# Tuning a nanobody against a DUF3168 protein

The target is a DUF3168 domain-containing protein from a Methylobacteriaceae bacterium, and the sequence used may be just one domain of it. The site is one face of a helix near the N-terminus, together with neighbouring loops and a strand.

Target sequence: MIVDDATLDWLAALRAHLVADAALASIVGTDPASGAVKIFNRPPAHTALPYISFGDTAQRAFSTSDSYGQEILVDVHCWAMRQSDGNQSSATGTARQMMARVEAVVHMQPDLSGDRPALTIAGRNLLLAQVVERSQLVLDPDGETNHGYLRIAALIGHG

Starting nanobody (VHH) sequence: EVQLVESGGGLVQAGESLRLSCAASGSTSGIAYMGWYRQPPGKQREGVAAITSDGGTIYAESVKGRFAISKANAKNTVYLQMNSLRPEDTAVYYCKVFIRGGSYWGQGTQVTVSS

Folding the sequences together gives this model.
């Protein structure tokens, strides 16, 4: 029996949802080569800080006496400069802001105006998406990059 | 209704390249993203690559660095450039389009990589 793994659908939907948030898109900016917002599951080499990358995923089936589905975890990594010139805040501030904004966007409920669209996965029954773990911020060995991650869980039902 | 037209599949030797294409037609307004999926023999269907309206890409770990997804902005067409093909890439490859309220699949195209 073959189970249709929803991991790519989840990552694409999550990225689309994060990209749609103007505050987060303004913080991370766009890649000059592609024009895409700097949220990647494989960041280009030498991607300018700040940016977001998706890390490891884990998928597992679940069942109850009357429900079936899958749970998919993804780590969302936030990378920022420890210190920056000009109008940018310190890297500890920027990475913290990125993590807080990602969490806010994932937990954001839709409103009647349509300004806050629901996080949905086209063709799938998304039951729940939430942050289940938050790392502390750590300084990478290069001494310049501040980094943290959020682990986000999606519960996807099949009926 | 949406119609998907896939092309580019076939039989190739390990290490060679193929380019798949998929054009969406019909009621295509509101496409959120398009992607490629594959079903290897006797295994579950798995996602390969997706591209969103802003041009952002998502890849499965098994194909990162070897496959590239791109789109033709004006035509609702996506391409999958598959380089350095391996026997484990053998599968039926499906195009999928995501529109508000649902998704649509292509008929699939066979890619066979012999050693």
């Amino acid at each position: 029996m073959i189970v249709d793994d929803a991991t790519l659908d989840w990552l694409a939907a999550l990225r689309a949802h994060l990209v749609a948030d103007a505050a987060l898109a303004s913080i991370v900016g766009t890649d000059p080569a592609s024009g895409a917002v700097k949220i990647f599951n494989r960041p280009p080499a030498h991607t300018a800080l700040p940016y977001i990358s998706f890390g490891d995923t884990a998928q597992r089936a679940f069942s109850t006496s009357d429900s079936y589905g899958q749970e998919i975890l993804v780590d969302v990594h936030c990378w920022a400069m420890r210190q920056s010139d000009g109008n940018q805040s310190s890297a500890t501030g920027t990475a913290r802001q990125m993590m807080a904004r990602v969490e806010a966007v994932v937990h954001m409920q839709p409103d009647l105006s349509g300004d806050r669209p629901a996080l949905t996965i086209a063709g799938r029954n998304l039951l729940l998406a939430q942050v289940v773990e938050r790392s502390q911020l750590v300084l990478d060995p290069d001494g310049e990059t501040n980094h943290g991650y959020l682990r986000i869980a999606a519960l996807i039902g099949h009926g | 209704e949406v119609q998907l037209v896939e092309s580019g599949g076939g039989l190739v030797q390990a290490g060679e390249s193929l380019r798949l294409s998929c054009a969406a037609s019909g009621s295509t307004s509101g496409i959120a993203y398009m992607g490629w999926y594959r079903q290897p023999p006797g295994k579950q269907r798995e996602g390969v690559a997706a591209i969103t309206s802003d041009g952002g890409t998502i890849y499965a770990e098994s194909v990162k660095g070897r496959f590239a997804i791109s789109k033709a902005n004006a035509k609702n067409t996506v391409y999958l450039q598959m380089n350095s093909l391996r026997p484990e890439d053998t599968a039926v490859y499906y195009c999928k389009v995501f529109i508000r309220g649902g998704s649509y699949w292509g008929q699939g195209t066979q890619v066979t990589v012999s050693s």

All structures and outcomes here are computed rather than measured, with each effect resting on how a structure prediction rates the interface. Residues are numbered sequentially along each chain, not by an antibody scheme.

In the starting model, the binder's CDR2 lies against target Leu8, Leu11 and Arg15 on the helix and reaches Val37, Asn41 and Phe54 nearby. Binder Tyr37 in the framework and Lys96 in CDR3 both engage target Asp9. Each step mutates the parent sequence, meaning the best design so far, and is compared with it.

## 1. Tyrosine 33 to leucine

Would the tyrosine 33 to leucine variant outcompete the parent sequence for the target?

Result: No, it is predicted to lose by a wide margin. Tyr33 in CDR1 rests against target Ala12, whereas the leucine variant cannot be placed reliably on the target. A shorter, branched side chain may be a poor substitute for a flat ring over this part of the helix. Tyr33 stays.

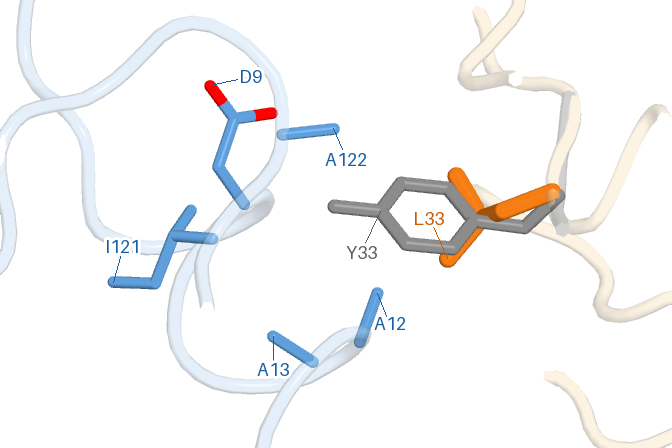
Tyrosine 33 to leucine, overlaid on the parent pose, with the old side chain gray, the new one orange and target Asp9, Ala12, Ala13, Ile121 and Ala122 blue. The close-ups each come from a single predicted structure, whose polar contacts are dashed; the text follows the consensus of the predictions, so the two can differ.

## 2. Aspartate 54 to glutamate

Aspartate 54 to glutamate: keep or toss?

Result: Toss; predicted binding is much worse. Asp54 in CDR2 forms a salt bridge with target Arg15 and a hydrogen bond to the backbone of target Val37. With glutamate, no dependable binding arrangement emerges. The charge is unchanged, so the extra methylene probably puts the carboxylate out of position for these two partners.

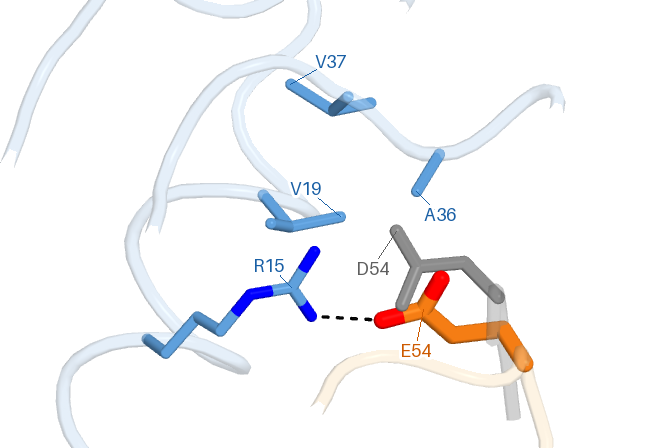
Aspartate 54 to glutamate, beside target Arg15, Val19, Ala36 and Val37.

## 3. Isoleucine 58 to glycine and glycine 102 to alanine

Is a variant with isoleucine 58 to glycine and glycine 102 to alanine worth synthesizing for tighter binding?

Result: No, it is expected to bind far more weakly. Ile58 in CDR2 nestles among target Leu8, Leu11, Arg15, Asn41 and Phe54, while Gly102 in CDR3 only grazes target Ala122. The variant's placement is uncertain. Losing the isoleucine's packing is the likelier cause, although this step does not separate the two mutations.

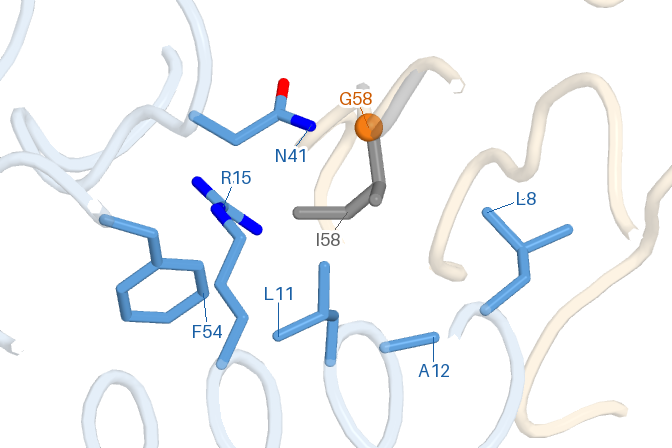
Isoleucine 58 to glycine, overlaid on the parent pose among target Leu8, Leu11, Arg15, Asn41 and Phe54.

## 4. Alanine 50 to tyrosine

If alanine 50 to tyrosine were adopted, would it be worth keeping?

Result: No, modelled binding declines sharply. The methyl group of Ala50 in CDR2 meets target Leu8, and with tyrosine there the model finds no convincing fit. There is probably too little room for an aromatic ring so close to the helix.

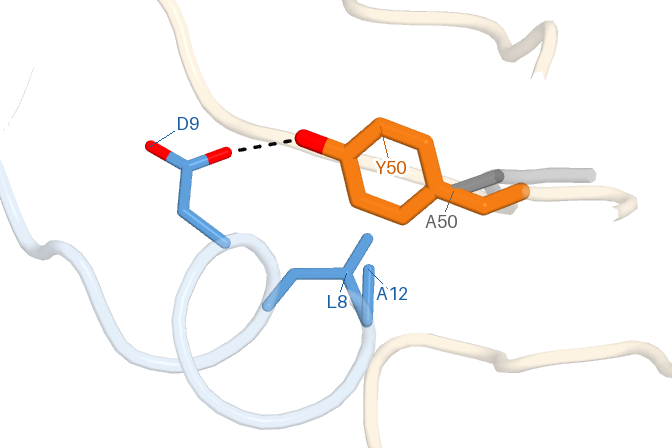
Alanine 50 to tyrosine, facing target Leu8, Asp9 and Ala12.

## 5. Glycine 56 to glutamine and isoleucine 58 to glutamine

Would glycine 56 to glutamine plus isoleucine 58 to glutamine outcompete the parent sequence?

Result: No, the pair is predicted to fall far behind. Gly56 in CDR2 just brushes target Arg15 and Ala36, and Ile58 covers the patch around target Leu11 and Phe54. The double variant has no trustworthy pose. A polar amide may suit that largely nonpolar patch poorly, or position 56 may not tolerate a side chain, or both.

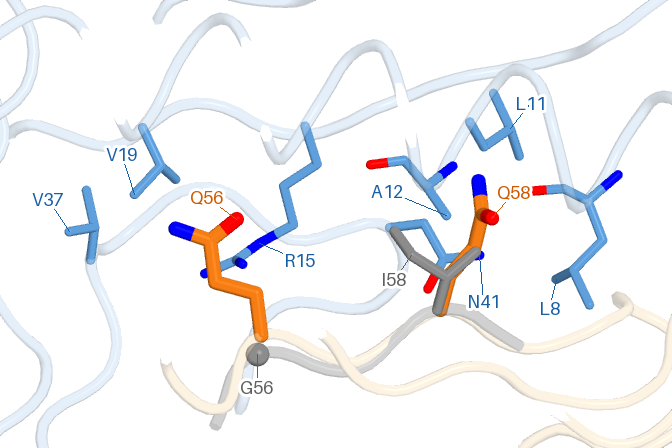
Glycine 56 to glutamine and isoleucine 58 to glutamine, overlaid on the parent pose near target Leu8, Leu11, Arg15, Val37 and Asn41.

## 6. Isoleucine 58 to histidine

Isoleucine 58 to histidine: keep or toss?

Result: Toss; computed binding worsens greatly. The isoleucine's packing against target Leu8, Leu11 and Phe54 gives way to a complex too uncertain to interpret. Histidine is flat and polar, so it plausibly matches neither the shape nor the chemistry of this patch.

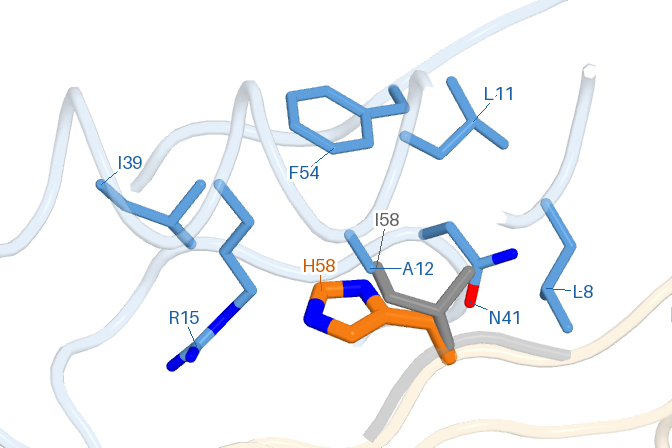
Isoleucine 58 to histidine, overlaid on the parent pose among target Leu8, Leu11, Arg15, Ile39, Asn41 and Phe54.

## 7. Threonine 52 to leucine

Is the threonine 52 to leucine variant worth making if the goal is tighter binding?

Result: Yes, it is predicted to bind better. Thr52 in CDR2 hydrogen-bonds to target Arg15. Leucine gives up that bond and instead lies against target Arg15 and Ala16. Arginine has a hydrocarbon stem beneath its charged tip, and covering that stem and the adjacent alanine may be worth more than the hydrogen bond. Leu52 joins the parent sequence.

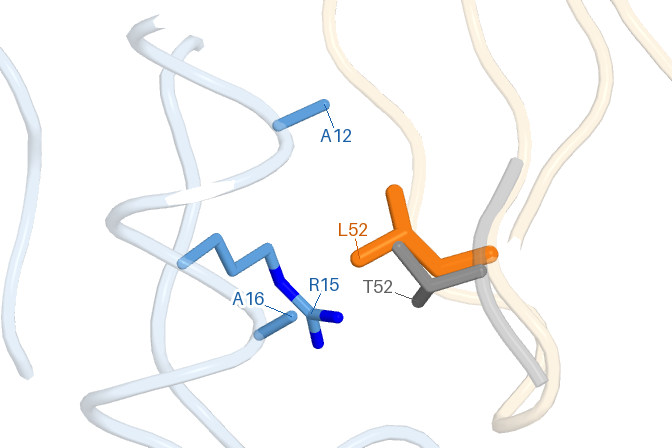
Threonine 52 to leucine, beside target Ala12, Arg15 and Ala16.

## 8. Aspartate 54 to lysine

Would aspartate 54 to lysine be worth keeping for binding purposes?

Result: No, predicted binding drops steeply. In the parent, Asp54 pairs with target Arg15, touches Ala36 and bonds to the Val37 backbone. The lysine variant finds no clear position on the target. Reversing the charge likely turns attraction to Arg15 into repulsion, and lysine's charged amine cannot accept a hydrogen bond.

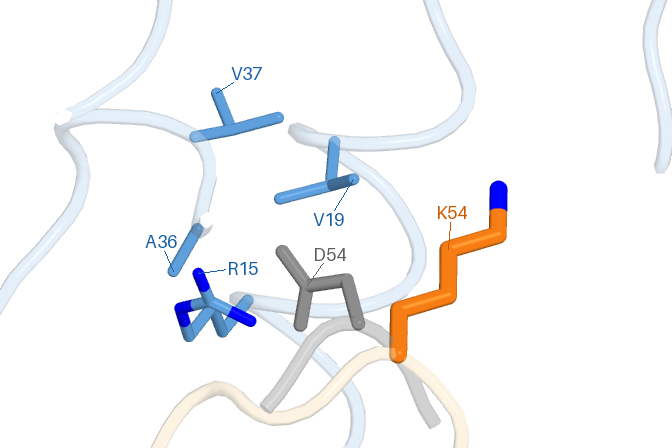
Aspartate 54 to lysine, overlaid on the parent pose near target Arg15, Val19, Ala36 and Val37.

## 9. Aspartate 54 to tryptophan

Would the aspartate 54 to tryptophan variant beat the parent sequence to the target?

Result: No, it is expected to lose heavily. Tryptophan removes the carboxylate that links target Arg15 and Val37, and the model cannot settle on a complex. Its large ring offers no counter-charge and may also crowd the target loop at Ala36.

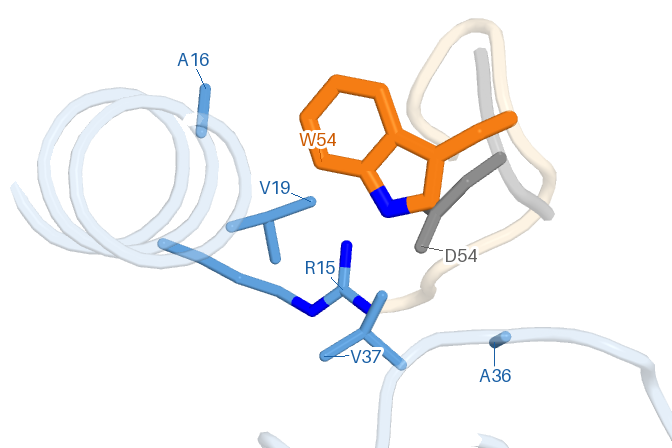
Aspartate 54 to tryptophan, overlaid on the parent pose near target Arg15, Ala16, Val19, Ala36 and Val37.

## 10. Glycine 56 to serine

Glycine 56 to serine: keep or toss?

Result: Toss; modelled binding is far poorer. Gly56 makes only glancing contact with target Arg15 and Ala36, yet serine leaves the binder's placement in doubt. Such light contacts do not explain the loss. Glycine may allow a CDR2 turn that other residues strain, or there may be no space for a side chain.

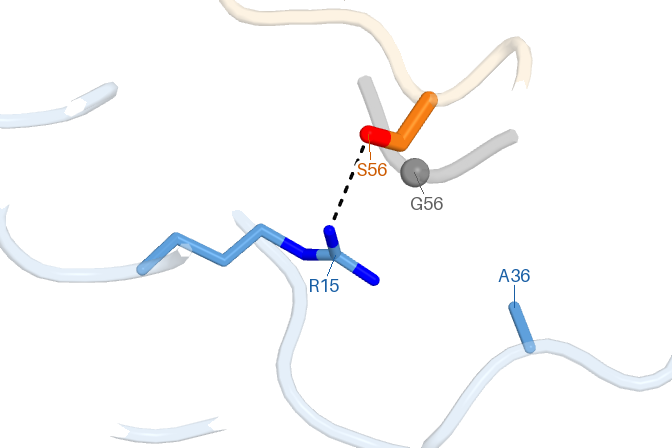
Glycine 56 to serine, next to target Arg15 and Ala36.

## 11. Isoleucine 58 to methionine

For tighter binding, is isoleucine 58 to methionine worth synthesizing?

Result: No, it is predicted to bind much worse. Methionine retains contact with target Leu11, Arg15, Asn41 and Phe54, and trades Leu8 for Ala12. Elsewhere, binder Gln44 now touches target Asp5, and binder Arg45 gains a backbone-to-backbone hydrogen bond with that residue. These contacts do not account for the drop, though a flexible, unbranched chain may fill the space less snugly.

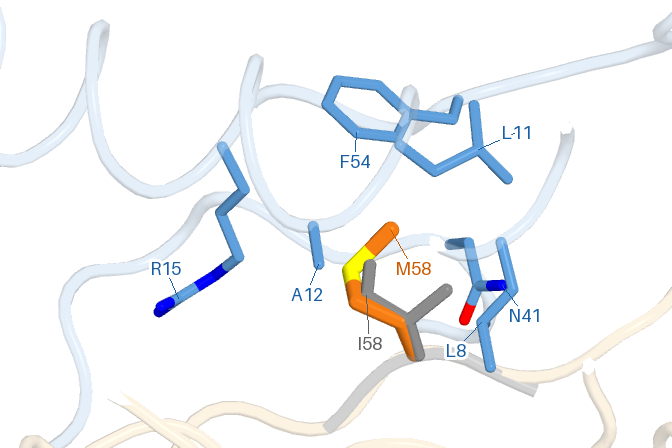
Isoleucine 58 to methionine, among target Leu8, Leu11, Ala12, Arg15, Asn41 and Phe54.

## 12. Isoleucine 58 to leucine

If isoleucine 58 to leucine were adopted, would it earn its place?

Result: Yes, computed binding improves. Leucine shifts contact from target Leu8 to Ala12 while holding on to Leu11, Arg15, Asn41 and Phe54. The backbone hydrogen bond between binder Arg45 and target Asp5 also appears.

Methionine makes these same contacts, so the partners alone cannot explain the gain. The difference plausibly lies in shape, with leucine's branched tip fitting the patch more closely. Leu58 is carried forward with Leu52.

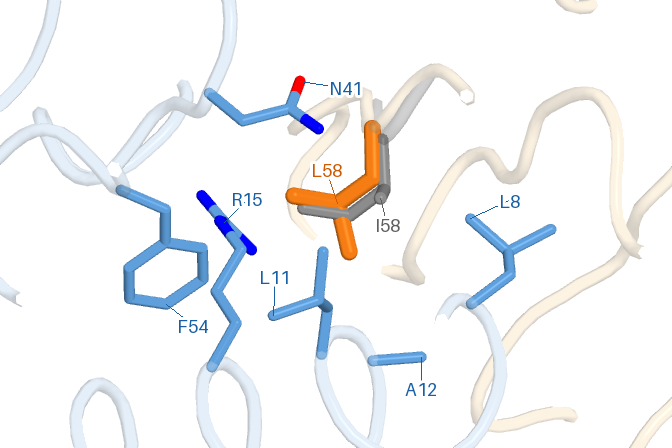
Isoleucine 58 to leucine, among target Leu8, Leu11, Ala12, Arg15, Asn41 and Phe54.

## 13. Aspartate 54 to alanine

Would the aspartate 54 to alanine variant outcompete the parent sequence?

Result: No, it is predicted to be far weaker. Alanine can form neither the salt bridge to target Arg15 nor the side-chain hydrogen bond to target Val37, and no reliable complex results. Since it adds no bulk or positive charge, the loss suggests that the aspartate's own interactions matter.

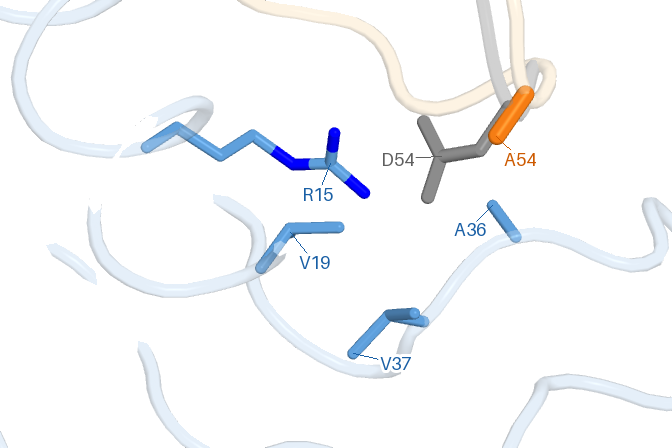
Aspartate 54 to alanine, overlaid on the parent pose near target Arg15, Val19, Ala36 and Val37.

## 14. Phenylalanine 98 to valine and glycine 102 to serine

Phenylalanine 98 to valine with glycine 102 to serine: keep or toss?

Result: Keep; predicted binding improves. In CDR3, Val98 sits against target Ala122 as Phe98 does in the parent. Gly102 has no consistent target contact in the parent, whereas Ser102 lightly touches Ala122. The loop may settle more comfortably, but the contacts change too little to show why, and neither mutation can be credited alone. Both enter the parent sequence.

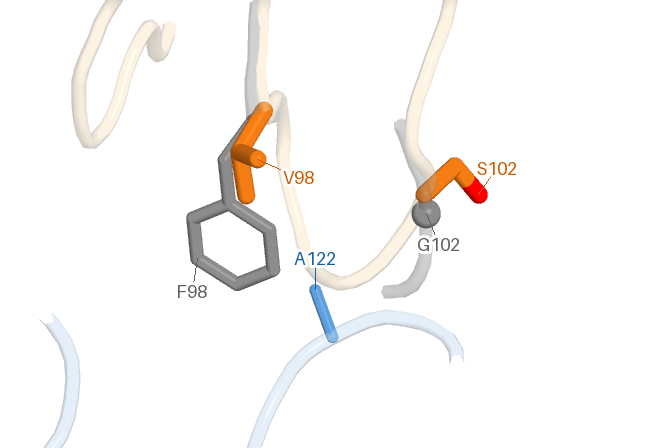
Phenylalanine 98 to valine and glycine 102 to serine, beside target Ala122.

## 15. Aspartate 54 to arginine and serine 103 to aspartate

Is a variant with aspartate 54 to arginine and serine 103 to aspartate worth making for tighter binding?

Result: No, it is expected to bind far worse. Arginine replaces the acidic partner of target Arg15 with a like charge, while Ser103 in CDR3 only skims target Ala122 before its mutation. The variant cannot be positioned with confidence. The other substitutions at position 54 point to arginine as the cause, though Asp103 may contribute. Neither is kept.

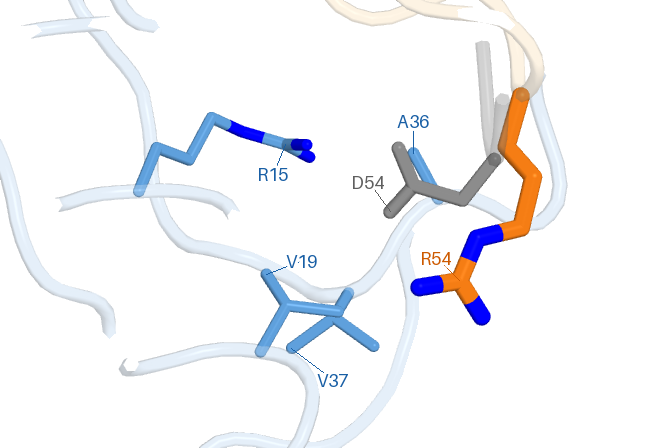
Aspartate 54 to arginine, beside target Arg15, Val19, Ala36 and Val37.

## The resulting design

The best design comes from step 14 and combines threonine 52 to leucine, isoleucine 58 to leucine, phenylalanine 98 to valine and glycine 102 to serine. It is predicted to bind far better than the starting nanobody, and its interface is modelled with confidence.

Final sequence: EVQLVESGGGLVQAGESLRLSCAASGSTSGIAYMGWYRQPPGKQREGVAAILSDGGTLYAESVKGRFAISKANAKNTVYLQMNSLRPEDTAVYYCKVVIRGSSYWGQGTQVTVSS

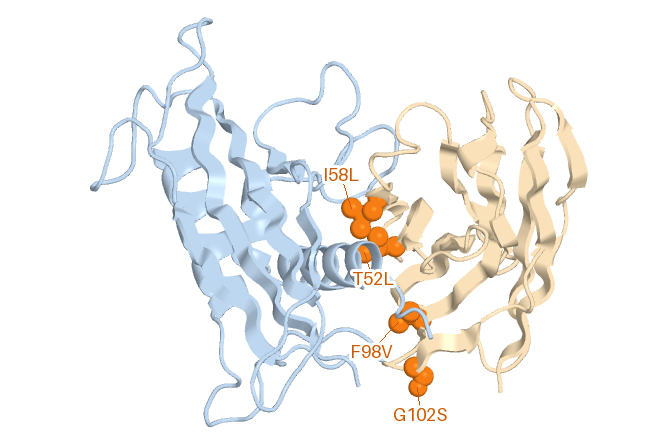
The whole final complex, with the target pale blue, the binder pale orange and the side chains that differ from the start as orange spheres.

## What this target wants from a binder

The predictions favor a CDR2 that surrounds target Arg15 with one precisely placed charge and branched, nonpolar side chains. Binder Asp54 supplies the charge and also bonds to the target Val37 backbone. Leu52 covers target Ala12, Arg15 and Ala16, and Leu58 fits against target Leu11, Ala12, Arg15, Asn41 and Phe54. Nearby, the binder does best with small residues, Ala50 and Gly56.

Target Asp9 takes polar partners in the final model: hydrogen bonds from binder Tyr33 and Tyr37 and a salt bridge from Lys96. Binder Gln44 and Arg45 hold the target's N-terminal loop, including a salt bridge from Arg45 to target Asp4, while binder Tyr59 and Lys64 bond to target Asn41. Of these binder positions only 33 is tested, so the importance of the others is inferred from the structure. Near target Ala122, binder Val98 and Ser102 are favored as a pair.

The predictions argue against lengthening, neutralizing or reversing the charge of binder Asp54, and against histidine or methionine at 58. Glycine and glutamine at 58 also look unfavorable, though each appears only alongside another mutation. They likewise favor avoiding a bulky ring at 50, even a small side chain at 56, and leucine in place of the tyrosine at 33.